# Shaping a minibinder against a strand of SoxY

A site built around a β-strand poses two chemical problems at once. Its backbone needs hydrogen-bond partners in the correct register, while the surrounding polar and nonpolar side chains need a complementary surface. The target here is SoxY, the thiosulfate oxidation carrier protein of Halothiobacillus, and the binder is a 74-residue miniprotein. All structures and binding effects below come from computational prediction, with none measured at the bench.

Target sequence: MKKIVLASAIAALMIGTAHAANKAEVIVDSNQQFLEHMIPVNNSGITGTITVIPVAADKTKLVATIKGKNVAGPMPFSINLGRCDNSAAKVKYPLTDVVHGKSETVINAATGSLFQPDSLSFSLAESKSTPNKTVACGDIQ

Starting binder: QRWVTPDGKTLDVDERKGSVTVRLVADVDRESRLAIKRIARLAILAKFALREEGSSEEARELLRQLREEIEALP

Folding the sequences together gives this model.
Amino acid sequence: MKKIVLASAIAALMIGTAHAANKAEVIVDSNQQFLEHMIPVNNSGITGTITVIPVAADKTKLVATIKGKNVAGPMPFSINLGRCDNSAAKVKYPLTDVVHGKSETVINAATGSLFQPDSLSFSLAESKSTPNKTVACGDIQ
Amino acid sequence: QRWVTPDGKTLDVDERKGSVTVRLVADVDRESRLAIKRIARLAILAKFALREEGSSEEARELLRQLREEIEALP
């Protein structure tokens, strides 16, 4: 039996009813927020969570909490074109630098456009002096 | 306002509060996950259109598209 765990509030709404092996209950609430993650890159030990909040039809608020050593910042933060395994990633949306493990940004993008059609990822760099050294990354899904 | 499919999927729209809720049972596969994301996108857009004065035509069209996506799930 598989559980569907979406990175959004949908995953929190599994009601525990038994279903056929390949089926799951899904609740979509228009007021939901989405939870996204970053995993360590280059053995950094740095992880992150990003709450993705629709705030208007064309605007999304991104609230990140970063955990690990040496997260005082500023650490450059962005949404990049492509998945984390794509070494040629380009910045699509620059985000507020992470400072003391926190970042909060409003971008001019509809929340749905972060999931489709482009494959996008969150990317966190070590510091402003080492902006090409990625320490955490997470596919947006 | 509640819309219900023959197989028990539901769409609840509260026009006064401007909220949209969809309840369904879906397959655990990639195609269904993508469809659920399209449903979520439409529900969020419909919410903002329902809350925006003068956007009732847009809200009706988004809700029509949402019903089509719900019906298309197996």
């Amino acid at each position: 039996m598989k559980k569907i765990v979406l990175a959004s509030a949908i995953a929190a709404l599994m009601i525990g009813t038994a279903h056929a092996a390949n089926k799951a209950e899904v609740i979509v609430d228009s007021n939901q927020q989405f939870l996204e993650h970053m995993i360590p890159v280059n053995n950094s030990g740095i992880t992150g969570t990003i709450t993705v909040i629709p705030v208007a039809a064309d605007k999304t608020k991104l609230v990140a909490t970063i955990k690990g050593k040496n997260v005082a910042g500023p650490m450059p933060f962005s949404i990049n074109l492509g998945r984390c395994d794509n070494s040629a990633a380009k910045v699509k949306y620059p985000l507020t630098d992470v400072v003391h493990g926190k970042s909060e940004t409003v971008i001019n993008a509809a929340t749905g456009s972060l999931f489709q059609p482009d494959s996008l990822s969150f990317s966190l760099a070590e510091s402003k002096s080492t902006p090409n050294k990625t320490v955490a990354c997470g596919d947006i899904q | 306002q509640r819309w219900v499919t023959p197989d028990g999927k539901t769409l609840d729209v509260d026009e006064r509060k401007g909220s949209v809720t969809v309840r369904l049972v879906a397959d655990v596969d990639r195609e269904s996950r993508l469809a659920i994301k399209r449903i979520a996108r439409l529900a969020i857009l419909a919410k903002f259109a329902l809350r925006e004065e003068g956007s009732s035509e847009e809200a009706r069209e988004l809700l029509r598209q949402l019903r089509e996506e719900i019906e298309a799930l197996p």

In the starting model, the binder's third strand pairs with the target from Ala24 to Ser30, and its first helix lies across target Val26, Val28, Phe34 and Pro54. Each variant is compared with the parent sequence, the best design up to that point.

## Arg41Glu

Binder Arg41, in the first helix, rests against target Gly112. With glutamate in its place, predicted affinity rises, and the variant becomes the parent sequence. Glu41 touches the same glycine, so the contacts do not explain the gain.

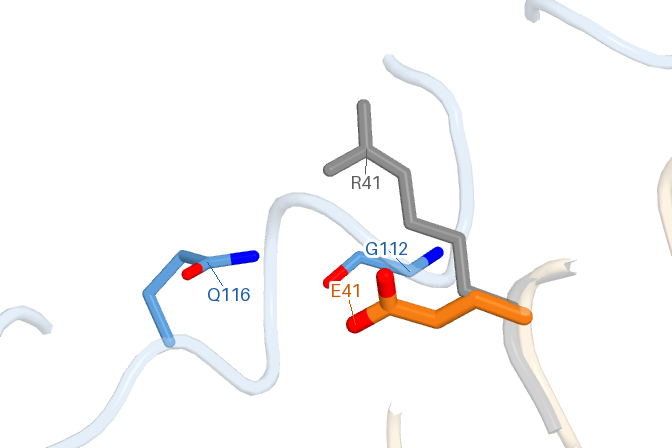
Arg41Glu, with the old side chain in gray, the new one in orange, and target Gly112 and Gln116 in blue. These views use one predicted model apiece and draw its polar contacts as dashes; the text follows the consensus of the predictions, so the two can differ.

## Leu45Tyr

One helical turn along, binder Leu45 contacts target Ala57. The tyrosine variant is far inferior by the score and is dropped. Tyr45 meets target Ala110 instead, while binder Lys37 gains target Phe115. The larger, more polar ring may not fit the space that leucine occupies.

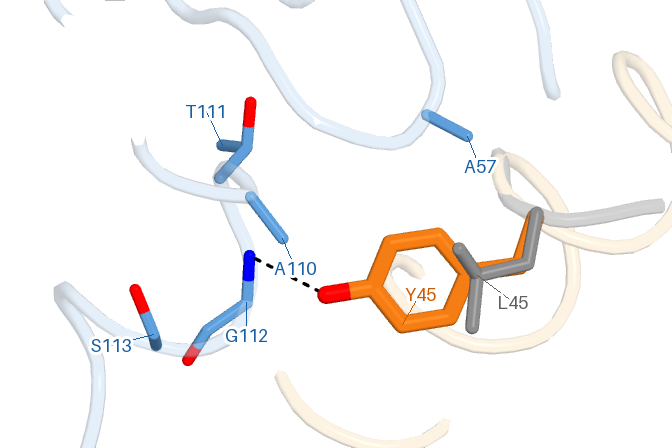
Leu45Tyr with target Ala57 and Ala110 through Ser113.

## Val22Ala/Asp27Tyr

Binder Val22 pairs through its backbone with target Val28, and Asp27, in the loop after the strand, forms a salt bridge with target Lys23. Mutating both raises predicted affinity, and both changes are carried forward.

Ala22 keeps the backbone pairing, while Tyr27 lies against target Asn22 and Lys23. The salt bridge and some nearby packing are lost. A ring covering the lysine's hydrocarbon stem may be worth more than an exposed ion pair, but this variant cannot separate the mutations.

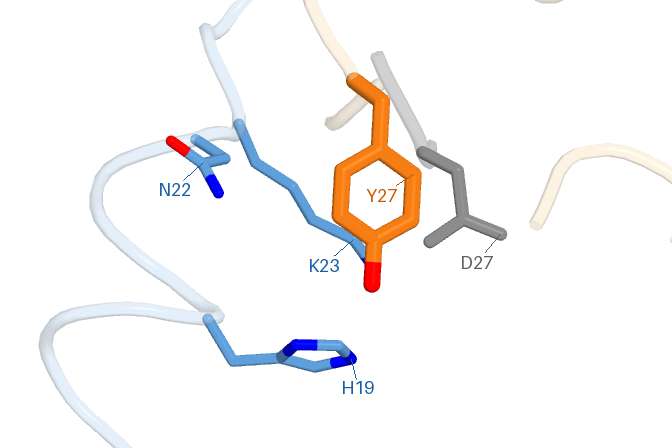
Asp27Tyr with target His19, Asn22 and Lys23.

## Glu41Val

The binder's Glu41 contacts only target Gly112. Valine proves superior by the score and enters the parent sequence. It nestles among target Phe34, Pro54, Thr111 and Phe115, a largely nonpolar patch that probably suits a compact hydrophobic group better than either charged residue. Further along the helix, binder Leu34 gains target Phe115, and binder Arg30 hydrogen-bonds to the backbone of target Pro117.

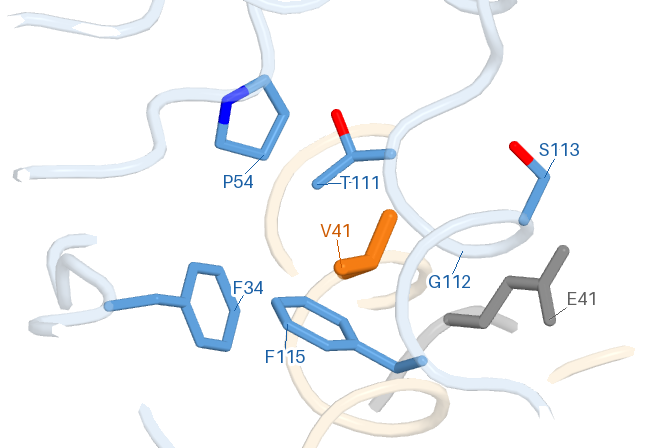
Glu41Val with target residues including Phe34, Pro54, Thr111 and Phe115.

## Ala22Leu

Binder Ala22 engages target Val28 through backbone hydrogen bonding alone. Leucine leaves predicted affinity about level, so alanine stays. Leu22 adds side-chain contact with that valine, but binder Leu24 and Ala40 lose theirs, suggesting that packing is merely redistributed.

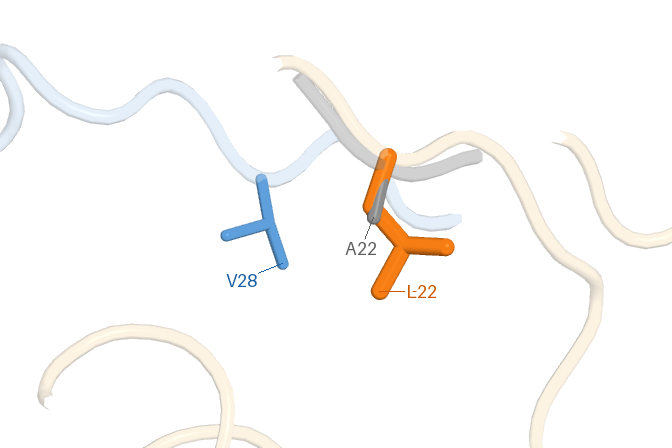
Ala22Leu beside target Val28.

## Pro74Ala

The binder's C-terminal Pro74 hydrogen-bonds through its backbone to target Lys23. The alanine variant is comparable by the score and is not adopted. The bond persists, so it apparently has no need of the proline ring.

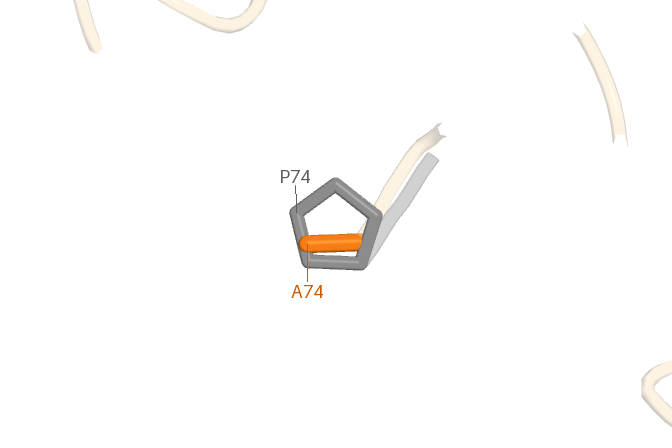
Pro74Ala, with no target residue near enough to draw.

## Val20Phe/Arg38Phe

On the binder's strand, Val20 makes backbone hydrogen bonds with target Ser30. On its helix, Arg38 leans on target Phe115 and hydrogen-bonds to that residue's backbone. With phenylalanine at both positions, predicted affinity falls sharply, and the parent sequence stands.

Phe20 keeps its bonds and adds packing against Ser30, whereas Phe38 only grazes target Gln116. Binder Arg30 also loses its bond to target Pro117. Weaker polar anchoring of the helix is a plausible cause, though neither mutation is tested alone.

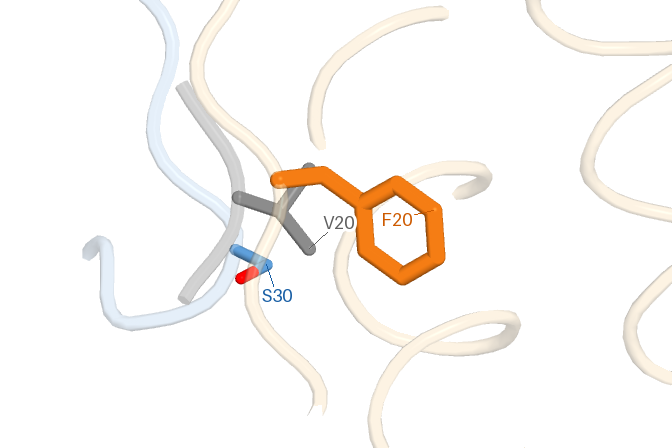
Val20Phe beside target Ser30.

## Lys47Trp

Binder Lys47 reaches from the helix to touch target Ser30, hydrogen-bonding to its backbone and to target Asn31. Tryptophan is markedly inferior by the score and is discarded. It finds no stable contact, the binder shifts, and the pairing of binder Ala22 with target Val28 breaks. A rigid indole probably cannot replace a flexible amine at this polar loop.

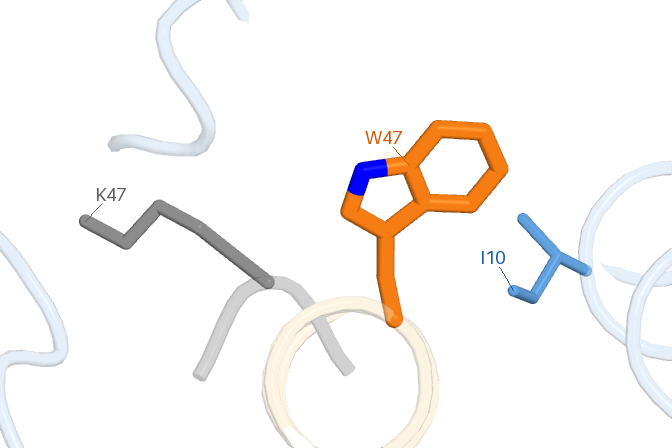
Lys47Trp with target Ile10, the old binder overlaid on the new pose.

## Ala22Glu

This mutation places a carboxylate on the binder's strand, where Ala22 pairs with target Val28. Predicted affinity falls steeply, and alanine is retained. The binder docks differently, with Glu22 against target Leu35. The original arrangement likely disfavors a charge beside the nonpolar valine.

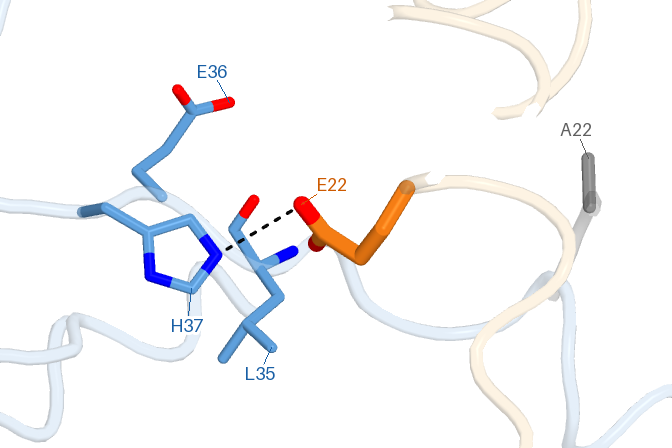
Ala22Glu with target Leu35, Glu36 and His37, the old binder overlaid on the new pose.

## Leu34Phe

In the binder's helix, Leu34 touches target Phe115 and Gln141. Predicted affinity hardly moves with phenylalanine, so leucine remains. The ring keeps both partners and adds target Gln116, Pro117 and Ile140, while binder Leu24 loses target Val28. A wider footprint at one position need not improve the whole interface.

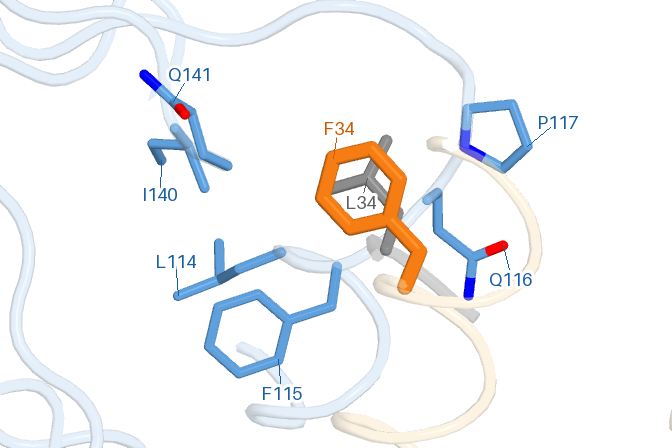
Leu34Phe with target Leu114 through Pro117, Ile140 and Gln141.

## Ala26Leu/Tyr27Ser

Binder Ala26 pairs with the backbone of target Ala24, and its neighbor Tyr27 covers target Asn22 and Lys23. By the score, the double mutation is far inferior, and it is set aside.

Leu26 keeps the backbone bond, but Ser27 only brushes the target. The binder moves, losing its pairing with target Val28 and Ser30. Loss of the ring, added bulk at position 26, or both could be responsible.

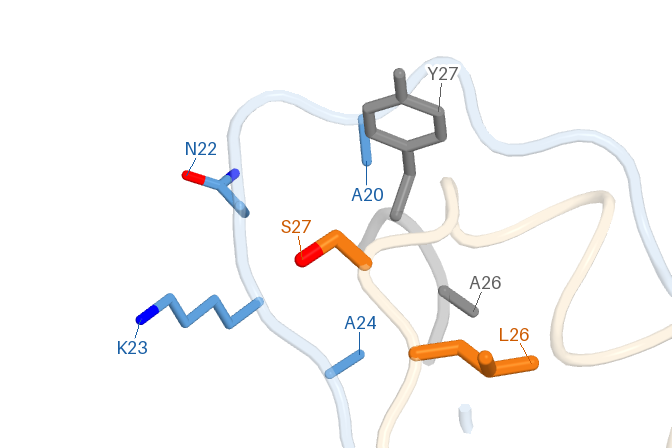
Ala26Leu/Tyr27Ser with target Ala20, Asn22, Lys23 and Ala24, the old binder overlaid on the new pose.

## Ser19Asp

Binder Ser19, early in the pairing strand, makes glancing contact with target Ser30. Aspartate brings no appreciable change in predicted affinity and is not kept. It merely skims target Ser30 and Asn31, probably too peripheral for its charge to matter.

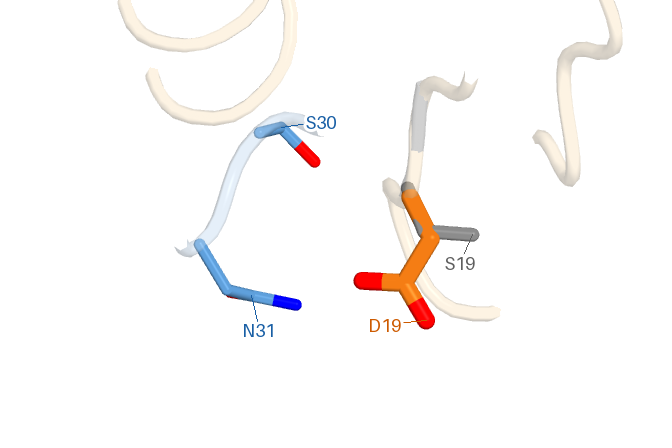
Ser19Asp near target Ser30 and Asn31.

## Ala22Val

Binder Ala22, paired with target Val28, reverts to the starting valine. The two are about equal by the score, and the parent sequence keeps alanine. Backbone pairing survives, while binder Leu24 switches from target Val28 to Val26. This suggests that Asp27Tyr supplies the gain in the earlier Val22Ala/Asp27Tyr variant, although position 41 has since changed.

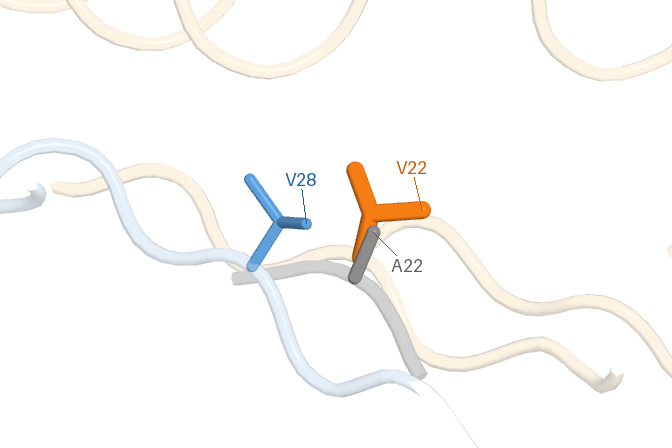
Ala22Val beside target Val28.

## Arg33Thr

Arg33, in the binder's helix, has only marginal contact with target Gln141. Threonine produces a large fall in predicted affinity, so arginine stays. Thr33 has no lasting target partner, and the binder adopts a different placement. The contacts do not explain this, though threonine's lower helix propensity might contribute.

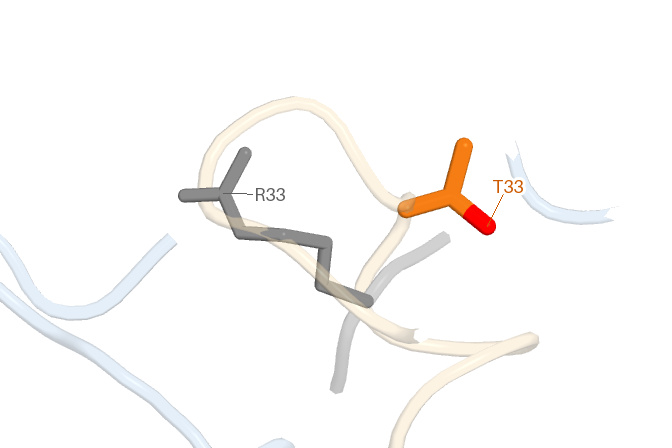
Arg33Thr, with the old binder overlaid on the new pose and no target residue near enough to draw.

## Phe48Leu

Binder Phe48 sits on the helix against target Pro54 and Val55. Predicted affinity holds roughly steady with leucine, and the parent sequence is unchanged. Leu48 retains Val55 while binder Leu45 picks up Pro54, which may compensate for the missing ring.

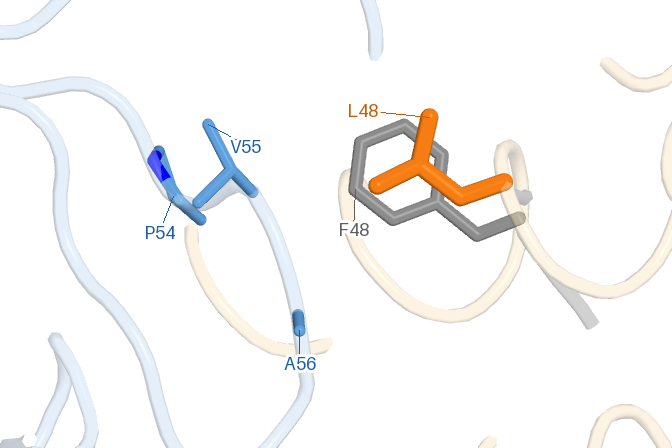
Phe48Leu with target Pro54, Val55 and Ala56.

## Leu24Glu/Phe48Asn

Binder Leu24 pairs with target Val26 and touches target Val28, while binder Phe48 covers target Pro54 and Val55. This variant is greatly inferior by the score and is rejected. Neither new residue holds a contact, the binder slips, and pairing with target Val28 and Ser30 is lost. Polar groups probably suit these nonpolar surfaces poorly, but each mutation's share is unknown.

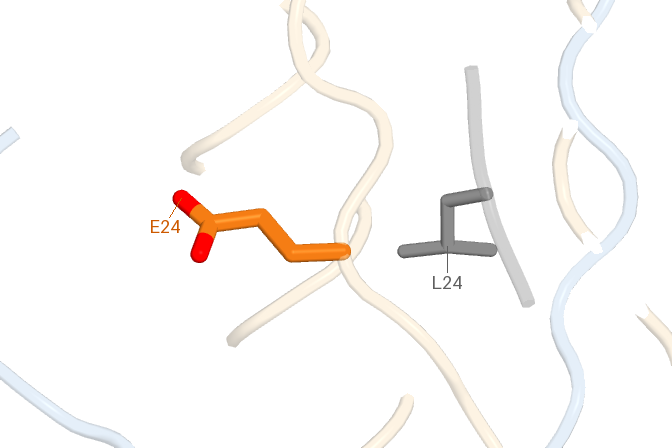
Leu24Glu, with the old binder overlaid on the new pose and no target residue near enough to draw.

## What SoxY asks of a binder

The best design carries Val22Ala/Asp27Tyr/Arg41Val, and its predicted affinity is far above that of the start, with a confidently modelled interface.

Final binder: QRWVTPDGKTLDVDERKGSVTARLVAYVDRESRLAIKRIAVLAILAKFALREEGSSEEARELLRQLREEIEALP

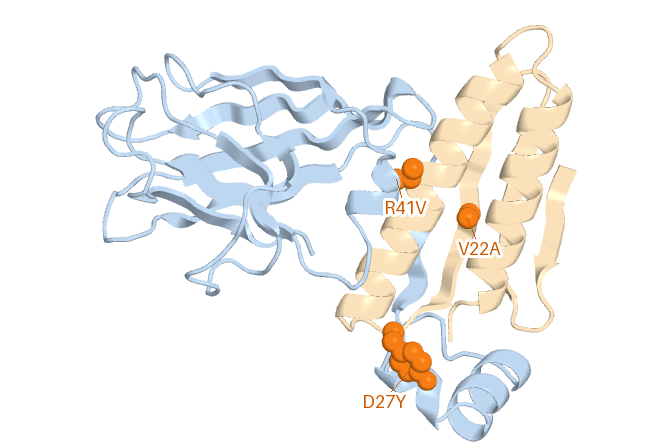
The final complex, with the target in pale blue, the binder in pale orange, and side chains that differ from the start as orange spheres.

The predictions favor a binder strand whose positions 20, 22, 24 and 26 pair with target Ser30, Val28, Val26 and Ala24. Position 22 accepts alanine, valine or leucine, and tyrosine at 27 appears useful against target Asn22 and Lys23.

On the helix, they favor a compact hydrophobic residue at 41, facing target Phe34, Pro54 and Phe115. Leucine is preferred to tyrosine at 45, while leucine or phenylalanine serves at 34 and 48. Around this core, the models support keeping binder Lys47 for its hydrogen bonds, probably Arg38 for the same reason, and Arg33 despite its slight contact.

The predictions argue against a negative charge at 22, a charged residue at 41, a bulky aromatic at 45 or 47, and making 24 and 48 polar together.